# Minibinder design against a bacterial Rrf2 family transcriptional regulator

Target sequence: MTTSTRFAVAVHILTGLAVHENVPLTSEIISRSASTNPSVIRRIMSTLNEAGFSHSQLGKGGGALLAKPADQITLLDVFRAVETASIFALHRTAPDVGCAIGKYIQPILQEKMDIATAALELELSKVTIADIAAQIEESGRVCPDLIASLNKTRV

Starting binder, 83 residues: SAMEDFIDRQLALLFDPEYLEILADPQSPQVPEARSALVRAYAEGSPAQRERIVRVFREVLAEGRAPSGLQAVLREIIEDHEQ

Predicted complex (target, then binder):
Amino acid sequence: MTTSTRFAVAVHILTGLAVHENVPLTSEIISRSASTNPSVIRRIMSTLNEAGFSHSQLGKGGGALLAKPADQITLLDVFRAVETASIFALHRTAPDVGCAIGKYIQPILQEKMDIATAALELELSKVTIADIAAQIEESGRVCPDLIASLNKTRV
Amino acid sequence: SAMEDFIDRQLALLFDPEYLEILADPQSPQVPEARSALVRAYAEGSPAQRERIVRVFREVLAEGRAPSGLQAVLREIIEDHEQ
């Protein structure tokens, strides 16, 4: 299965909204920043709006804005909003219970998978969008001209 | 507060037999949401709230009442708290 980039792109979007407080970001600006197809950006933005993390401002000069404070949006919140499938999946068809492996493998494996999933979710819950935005600002020049660069006359 | 109310509801659900029966199947579609709610309650709780949450989690596990879908997350949170 191909690893989804929806989570990373969703975090990119929300971080951009957090860094550029009160500046609506269009899907086109975000698409260029994330090097990601605008239709994918719009789909993910719709998911984030439905989850209550962002909202759209309509009209000229419109775009996406945060709907709740960045320090109240954890990476776990974003993960659950954009990744609805379980990280792991068991056999599509029940294994043959006449075989000891087939009889017992699923509950044993499910227990190990549950431990791994809980640990992942716990770690994601420790990081907020605000934390990421702050680390980017400390690491160097946040793209302070991102909007100015993208708002310059485009042919 | 809204977070205190949220925590209280999550902890009360761990003693609700109907809720626990739904989560007895680890493949139940409610398990991922229930797991994430417990993680959120712990992660966003104050130190005093986290201590109370972990005390309840230990009680539920010790009594053998934890549904199989939640046993891992209860143990992982307790382990994290003890570090």
């Amino acid at each position: 299965m191909t690893t989804s980039t929806r989570f990373a792109v969703a975090v990119h979007i929300l971080t951009g909204l957090a860094v550029h407080e009160n500046v609506p970001l269009t899907s086109e600006i975000i698409s260029r920043s994330a090097s990601t197809n605008p239709s994918v950006i719009r789909r993910i933005m719709s998911t984030l709006n439905e989850a209550g993390f962002s909202h759209s401002q309509l009209g000229k000069g419109g775009g996406a804005l945060l709907a709740k404070p960045a320090d109240q949006i954890t990476l776990l919140d974003v993960f659950r909003a954009v990744e609805t499938a379980s990280i792991f999946a068991l056999h599509r068809t029940a294994p043959d219970v006449g075989c000891a492996i087939g009889k017992y493998i699923q509950p044993i494996l499910q227990e190990k998978m549950d431990i791994a999933t809980a640990a992942l979710e716990l770690e994601l819950s420790k990081v907020t969008i605000a934390d990421i935005a702050a680390q980017i600002e400390e690491s160097g020049r946040v793209c302070p001209d991102l909007i100015a660069s993208l708002n310059k006359t485009r042919v | 507060s809204a977070m205190e109310d949220f925590i209280d509801r999550q902890l009360a659900l761990l003693f609700d037999p109907e809720y626990l029966e739904i989560l007895a199947d680890p493949q139940s579609p409610q398990v991922p949401e229930a797991r994430s709610a417990l993680v959120r309650a712990y992660a966003e709780g104050s130190p005093a709230q986290r201590e109370r949450i972990v005390r309840v989690f230990r009680e539920v596990l010790a009594e053998g009442r934890a549904p199989s879908g939640l046993q891992a997350v209860l143990r992982e949170i307790i382990e994290d708290h003890e570090q």

The target site was mostly helical, comprising L76, D77, R80 and a stretch from Q106 to K126, with T74 and L90 in loops. The starting binder could not be placed on the target reliably. All structures and effects described here are model predictions, untested by experiment.

Each variant mutated the parent sequence, meaning the best binder up to that point, and was compared with it.

## 1. Q30R

Predicted binding after Q30R was essentially unchanged. Adding a positive charge to binder helix 3 left the complex unresolved, and the mutation was not kept.

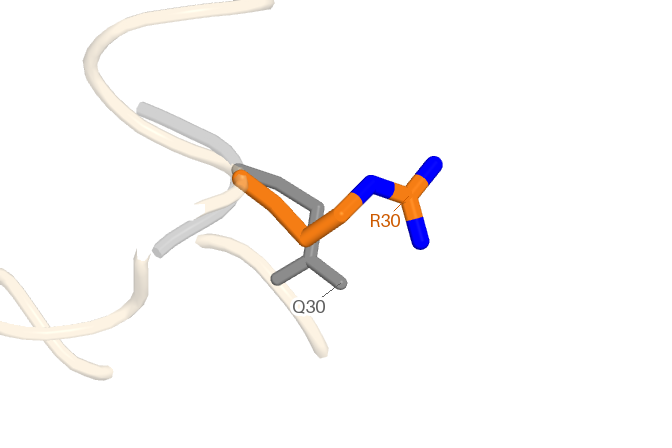
Q30R, with no target residue near enough to draw; close-ups show old side chains in gray, new ones in orange and target residues in blue. Dashes in these pictures mark polar contacts in a single prediction; the discussion ignores those that don't recur across predictions.

## 2. R35Y and D80Q

The bottom line on R35Y with D80Q was poorer predicted binding. The pair removed charges from binder helices 3 and 5, but there were no dependable contacts to explain the decline.

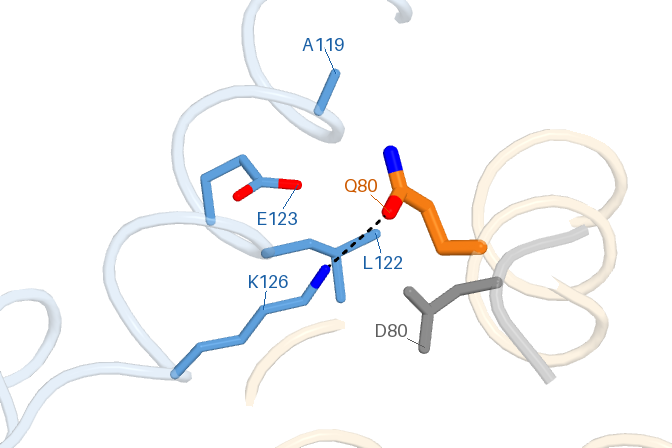
D80Q with target A119, L122, E123 and K126.

## 3. R35Y and D80Y

The R35Y/D80Y variant was modelled as affinity-reducing. An aromatic ring at binder position 80 also left the placement uncertain, and neither mutation could be blamed individually.

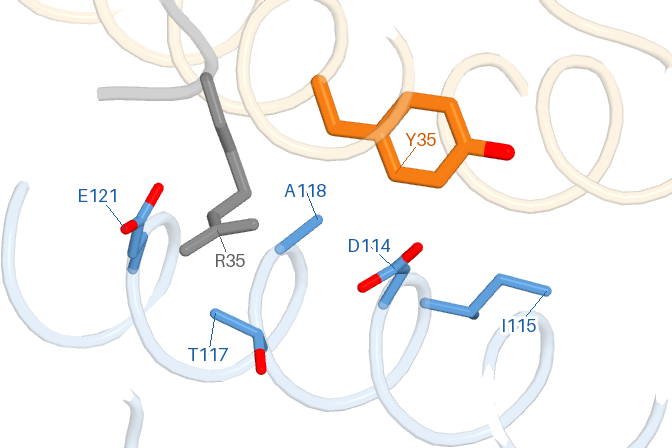
R35Y with target D114, I115, T117, A118 and E121.

## 4. R35D and A43I

Predicted binding fell after R35D with A43I. A charge reversal and a bulkier hydrophobic residue, both in binder helix 3, gave no credible complex to interpret.

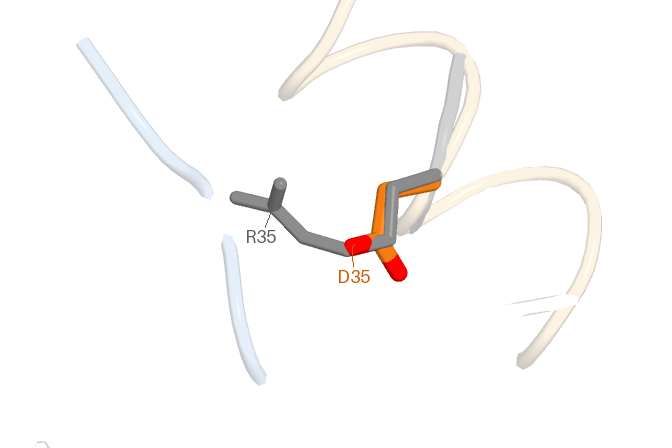
R35D, with the old binder laid onto the new pose and no target residue near enough to draw.

## 5. E44Y

For E44Y, the prediction was poorer binding. Replacing this acid in binder helix 3 with tyrosine did not settle the binder on the target, so the starting design remained the parent sequence.

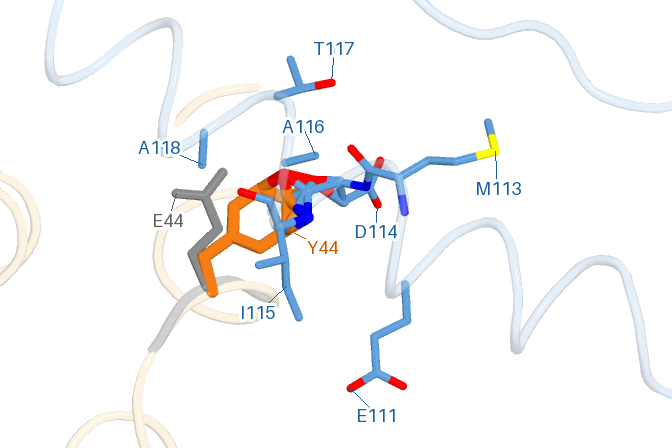
E44Y near target E111 and M113 through A118, with the old binder laid onto the new pose.

## 6. E44Y and E76I

The E44Y/E76I variant was modelled as affinity-enhancing and became the parent sequence. A defined interface appeared. Binder Y44 lay against target Q72 and T74, hydrogen bonding to their backbones and to target D77. Binder I76, in helix 5, packed against target A118, A119 and L122.

Since E44Y alone had fared worse, adding E76I made the difference, plausibly because isoleucine suited that nonpolar patch better than a charged glutamate. Whether it needed Y44 was not tested.

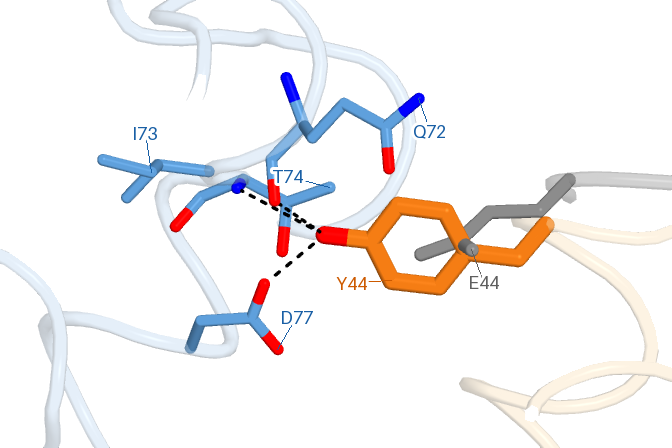
E44Y with target Q72, I73, T74 and D77.

## 7. Y42L and Y44F

Predicted binding dropped sharply after Y42L with Y44F, and the pose became unreliable. In helix 3 of the parent sequence, Y42 had rested on target L122 and Y44 had hydrogen bonded to the target. Leucine shortened the first side chain and phenylalanine removed the hydroxyl from the second; either loss could have mattered.

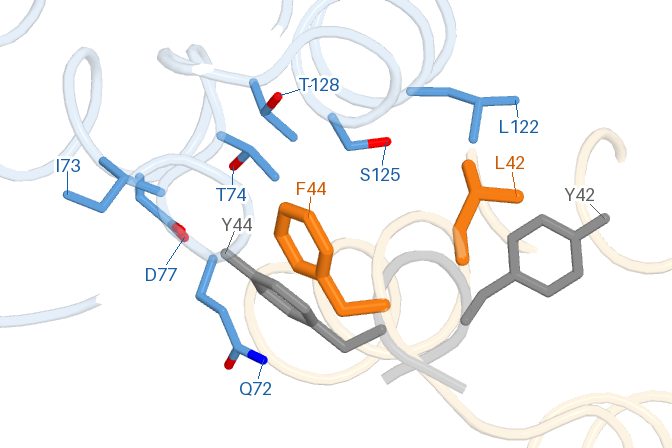
Y42L and Y44F near target Q72, T74, D77 and L122, with the variant laid onto the earlier design's pose.

## 8. V39A and A43R

The bottom line on V39A with A43R was much poorer predicted binding. Binder V39 had fitted against target L76, E121 and L122, and binder A43 against target S125. Shrinking the first may have left a gap, while enlarging the second may have crowded the interface. No clear pose survived.

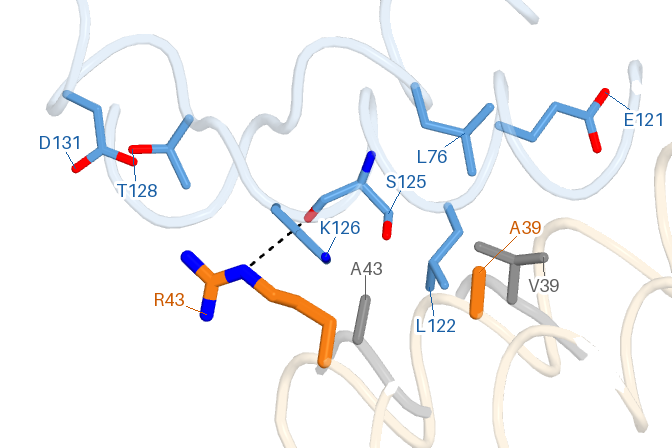
V39A and A43R with target L76, E121, L122, S125 and K126.

## 9. G69N

The G69N variant was modelled as affinity-reducing and lacked a dependable pose. Binder G69, in helix 5, had made no consistent target contact, so lost contacts did not explain the result.

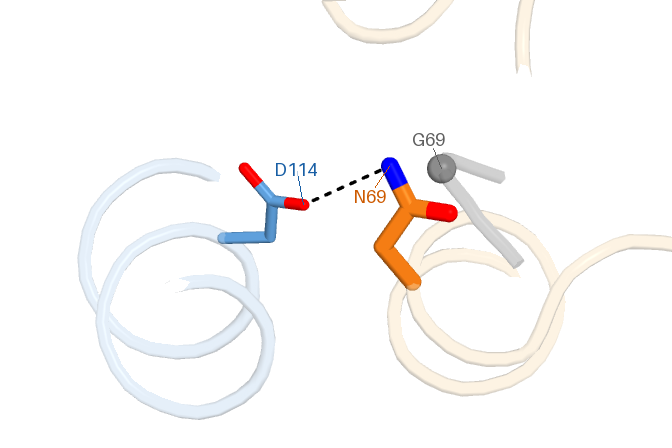
G69N with target D114.

## 10. S36H

Predicted binding after S36H stayed about level. In binder helix 3, serine had hydrogen bonded to target E121; histidine instead bonded to target D77 and touched target L76 and R80. Binder R35 also lost contact with target T117, and binder V39 with target E121. Gains and losses apparently balanced, and S36 was retained.

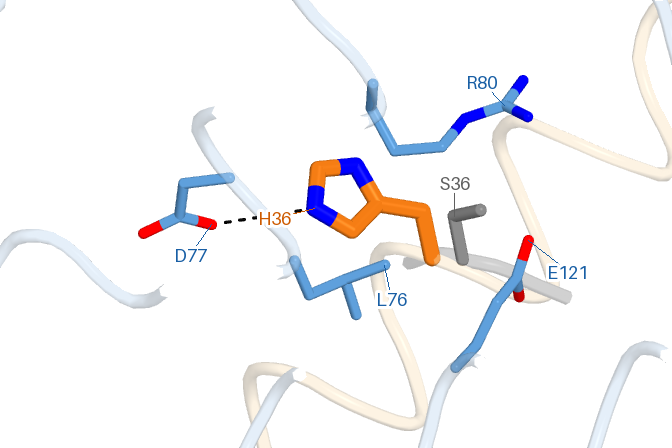
S36H with target L76, D77, R80 and E121.

## 11. A72L and V73L

For A72L with V73L, the prediction was much poorer binding, with no trustworthy pose. In binder helix 5, A72 had sat against target D114 and I115, and V73 against target A118. Two leucines were probably too bulky for this close approach between helices, though neither was tested alone.

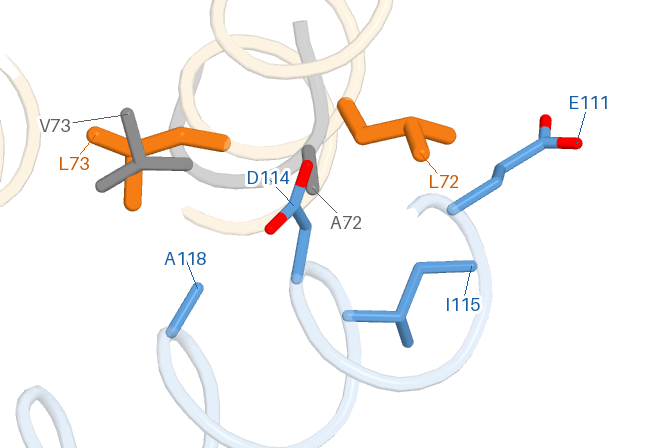
A72L and V73L near target E111, D114, I115 and A118, with the variant laid onto the earlier design's pose.

## 12. R35V and A43R

The R35V/A43R variant was modelled as strongly affinity-reducing, and its placement was uncertain. Binder R35 had lain along target T117, A118 and E121, forming a salt bridge with E121 but sitting near the like-charged target R80. Valine could not form that bridge, and arginine at binder position 43 may again have crowded target S125. The two effects could not be separated.

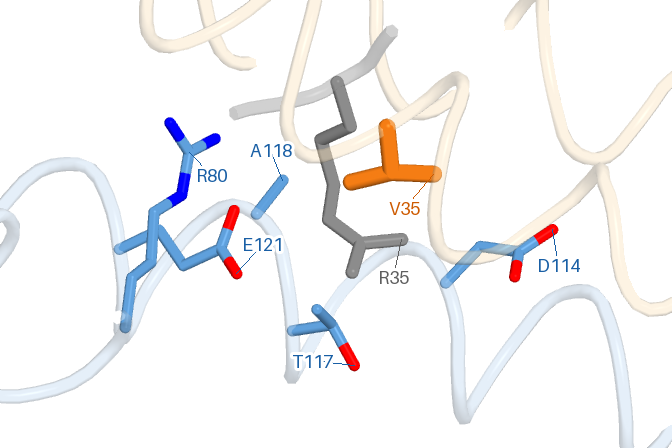
R35V with target R80, D114, T117, A118 and E121.

## 13. S36K

Predicted binding was about the same after S36K. Lysine gave up the serine's hydrogen bond to target E121 and found no lasting partner. The pose shifted: binder Q27 met target P107, binder P32 met target Q110, and binder R35 left target R80, T117 and A118 and reached E111. The serine's bond therefore seemed dispensable, but the mutation was not kept.

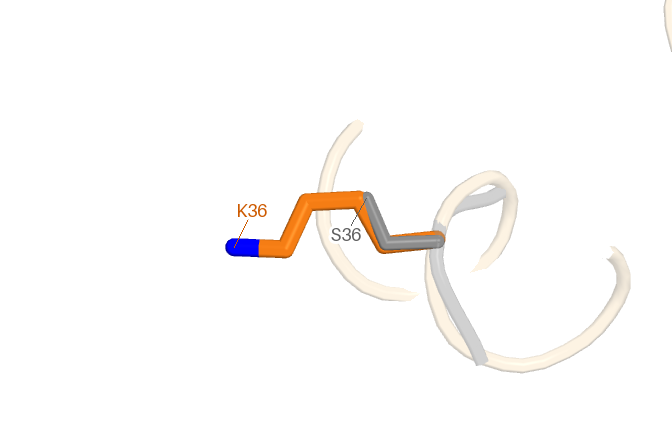
S36K, with the old binder laid onto the new pose and no target residue near enough to draw.

## 14. V39G

The bottom line on V39G was much poorer predicted binding and an unresolved complex. Glycine removed the side chain that had fitted against target L76, E121 and L122, and may also have loosened binder helix 3. This single mutation showed the importance of the valine.

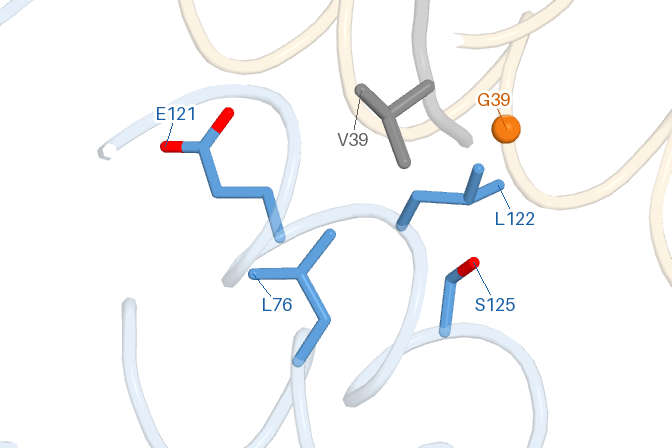
V39G with target L76, E121, L122 and S125.

## 15. A43L

The A43L variant was modelled as strongly affinity-reducing and lost its defined pose. The binder's alanine had nestled against target S125, where there was probably little room for more. Variants with isoleucine or arginine here had also fared badly, although each carried a second mutation.

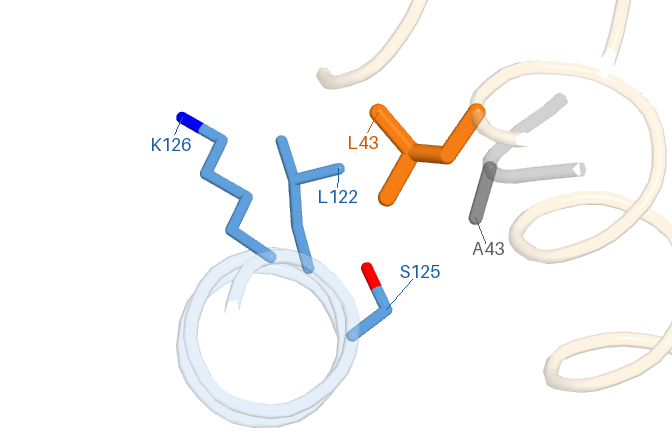
A43L with target L122, S125 and K126.

## 16. Y42L and D80L

Predicted binding fell steeply after Y42L with D80L, leaving no convincing pose. Binder Y42 and D80 had both touched target L122, and D80 had formed a salt bridge with target K126. Leucines could supply neither the aromatic surface nor the charge, but which loss mattered more remained unknown.

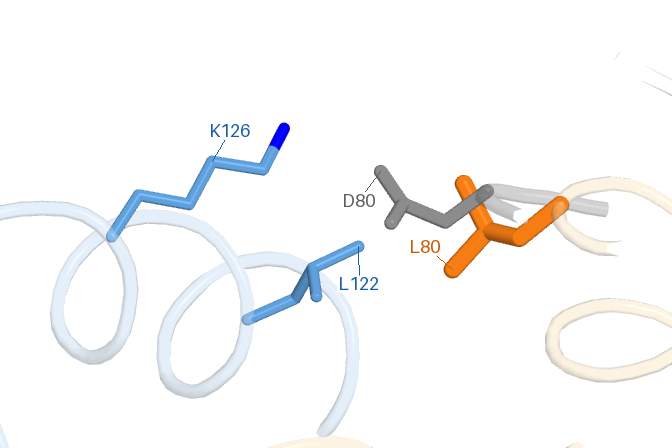
D80L with target L122 and K126.

## 17. R35Y

For R35Y, the prediction was much better binding, and the variant became the parent sequence. Tyrosine packed against target D114, giving up the arginine's salt bridge to target E121 but also its likely repulsion from target R80. The pose shifted, bringing binder P26 and Q27 onto target P107 and binder V31 onto target D114. Binder V39 lost target L76, and binder Y44 lost target Q72.

Charge relief and the new packing plausibly outweighed these losses. In variants 2 and 3, R35Y had been paired with D80 mutations and had lacked Y44 and I76, so its value apparently depended on context.

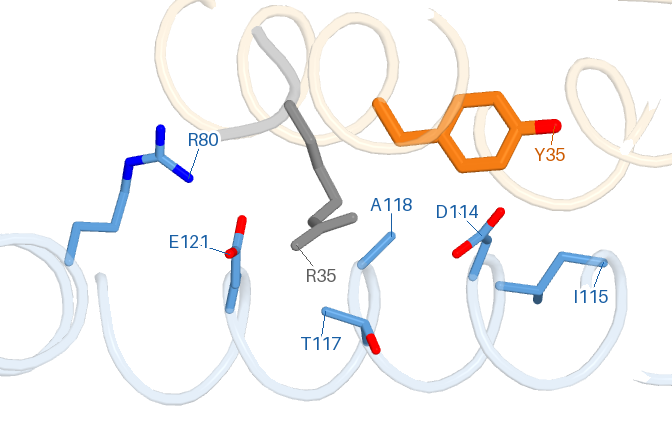
R35Y with target R80, D114, I115, T117, A118 and E121.

## 18. Q27M

The Q27M variant was modelled as affinity-enhancing and was kept. In this binder loop, glutamine had touched only target P107. Methionine held that contact and also reached target L90, Q106 and Q110, probably because its flexible, nonpolar side chain suited the leucine, the proline and the glutamines' carbon chains.

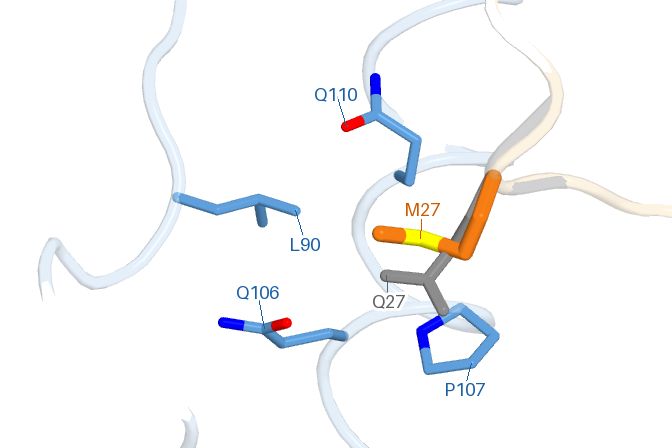
Q27M with target L90, Q106, P107 and Q110.

## The final binder and what the target favored

Variant 18 was the best overall, carrying Q27M, R35Y, E44Y and E76I. It had a confidently modelled interface and far better predicted binding than the start.

Final sequence: SAMEDFIDRQLALLFDPEYLEILADPMSPQVPEAYSALVRAYAYGSPAQRERIVRVFREVLAEGRAPSGLQAVLRIIIEDHEQ

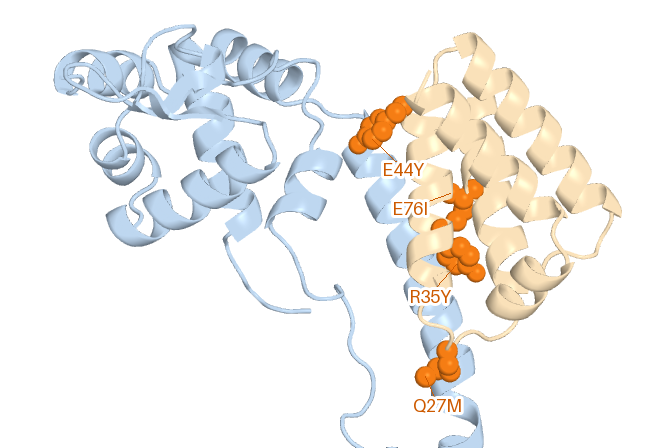
The final complex, with the target in pale blue, the binder in pale orange and side chains that differ from the start as orange spheres.

The predictions favored nonpolar and aromatic packing along the target's Q106 to K126 stretch: methionine at binder position 27 by target L90 and P107, tyrosine at 35 on target D114, and valine at 39 against target A118, E121 and L122. Isoleucine at binder position 76 helped establish the interface, although it made no steady contact in the final pose.

The best models also kept binder Y42 on target L122, binder Y44 hydrogen bonded to target T74 and D77, and binder D80 paired with target K126, though their individual contributions were not isolated. Binder position 36 tolerated histidine and lysine without gain.

Small residues were favored where the helices approached closely: binder A43, and probably A72 and V73. Binder G69, whose backbone ultimately hydrogen bonded to target E111, was preferred to asparagine. The predictions argued against adding bulk at these positions, stripping the side chain from V39, or keeping arginine at binder position 35 near target R80.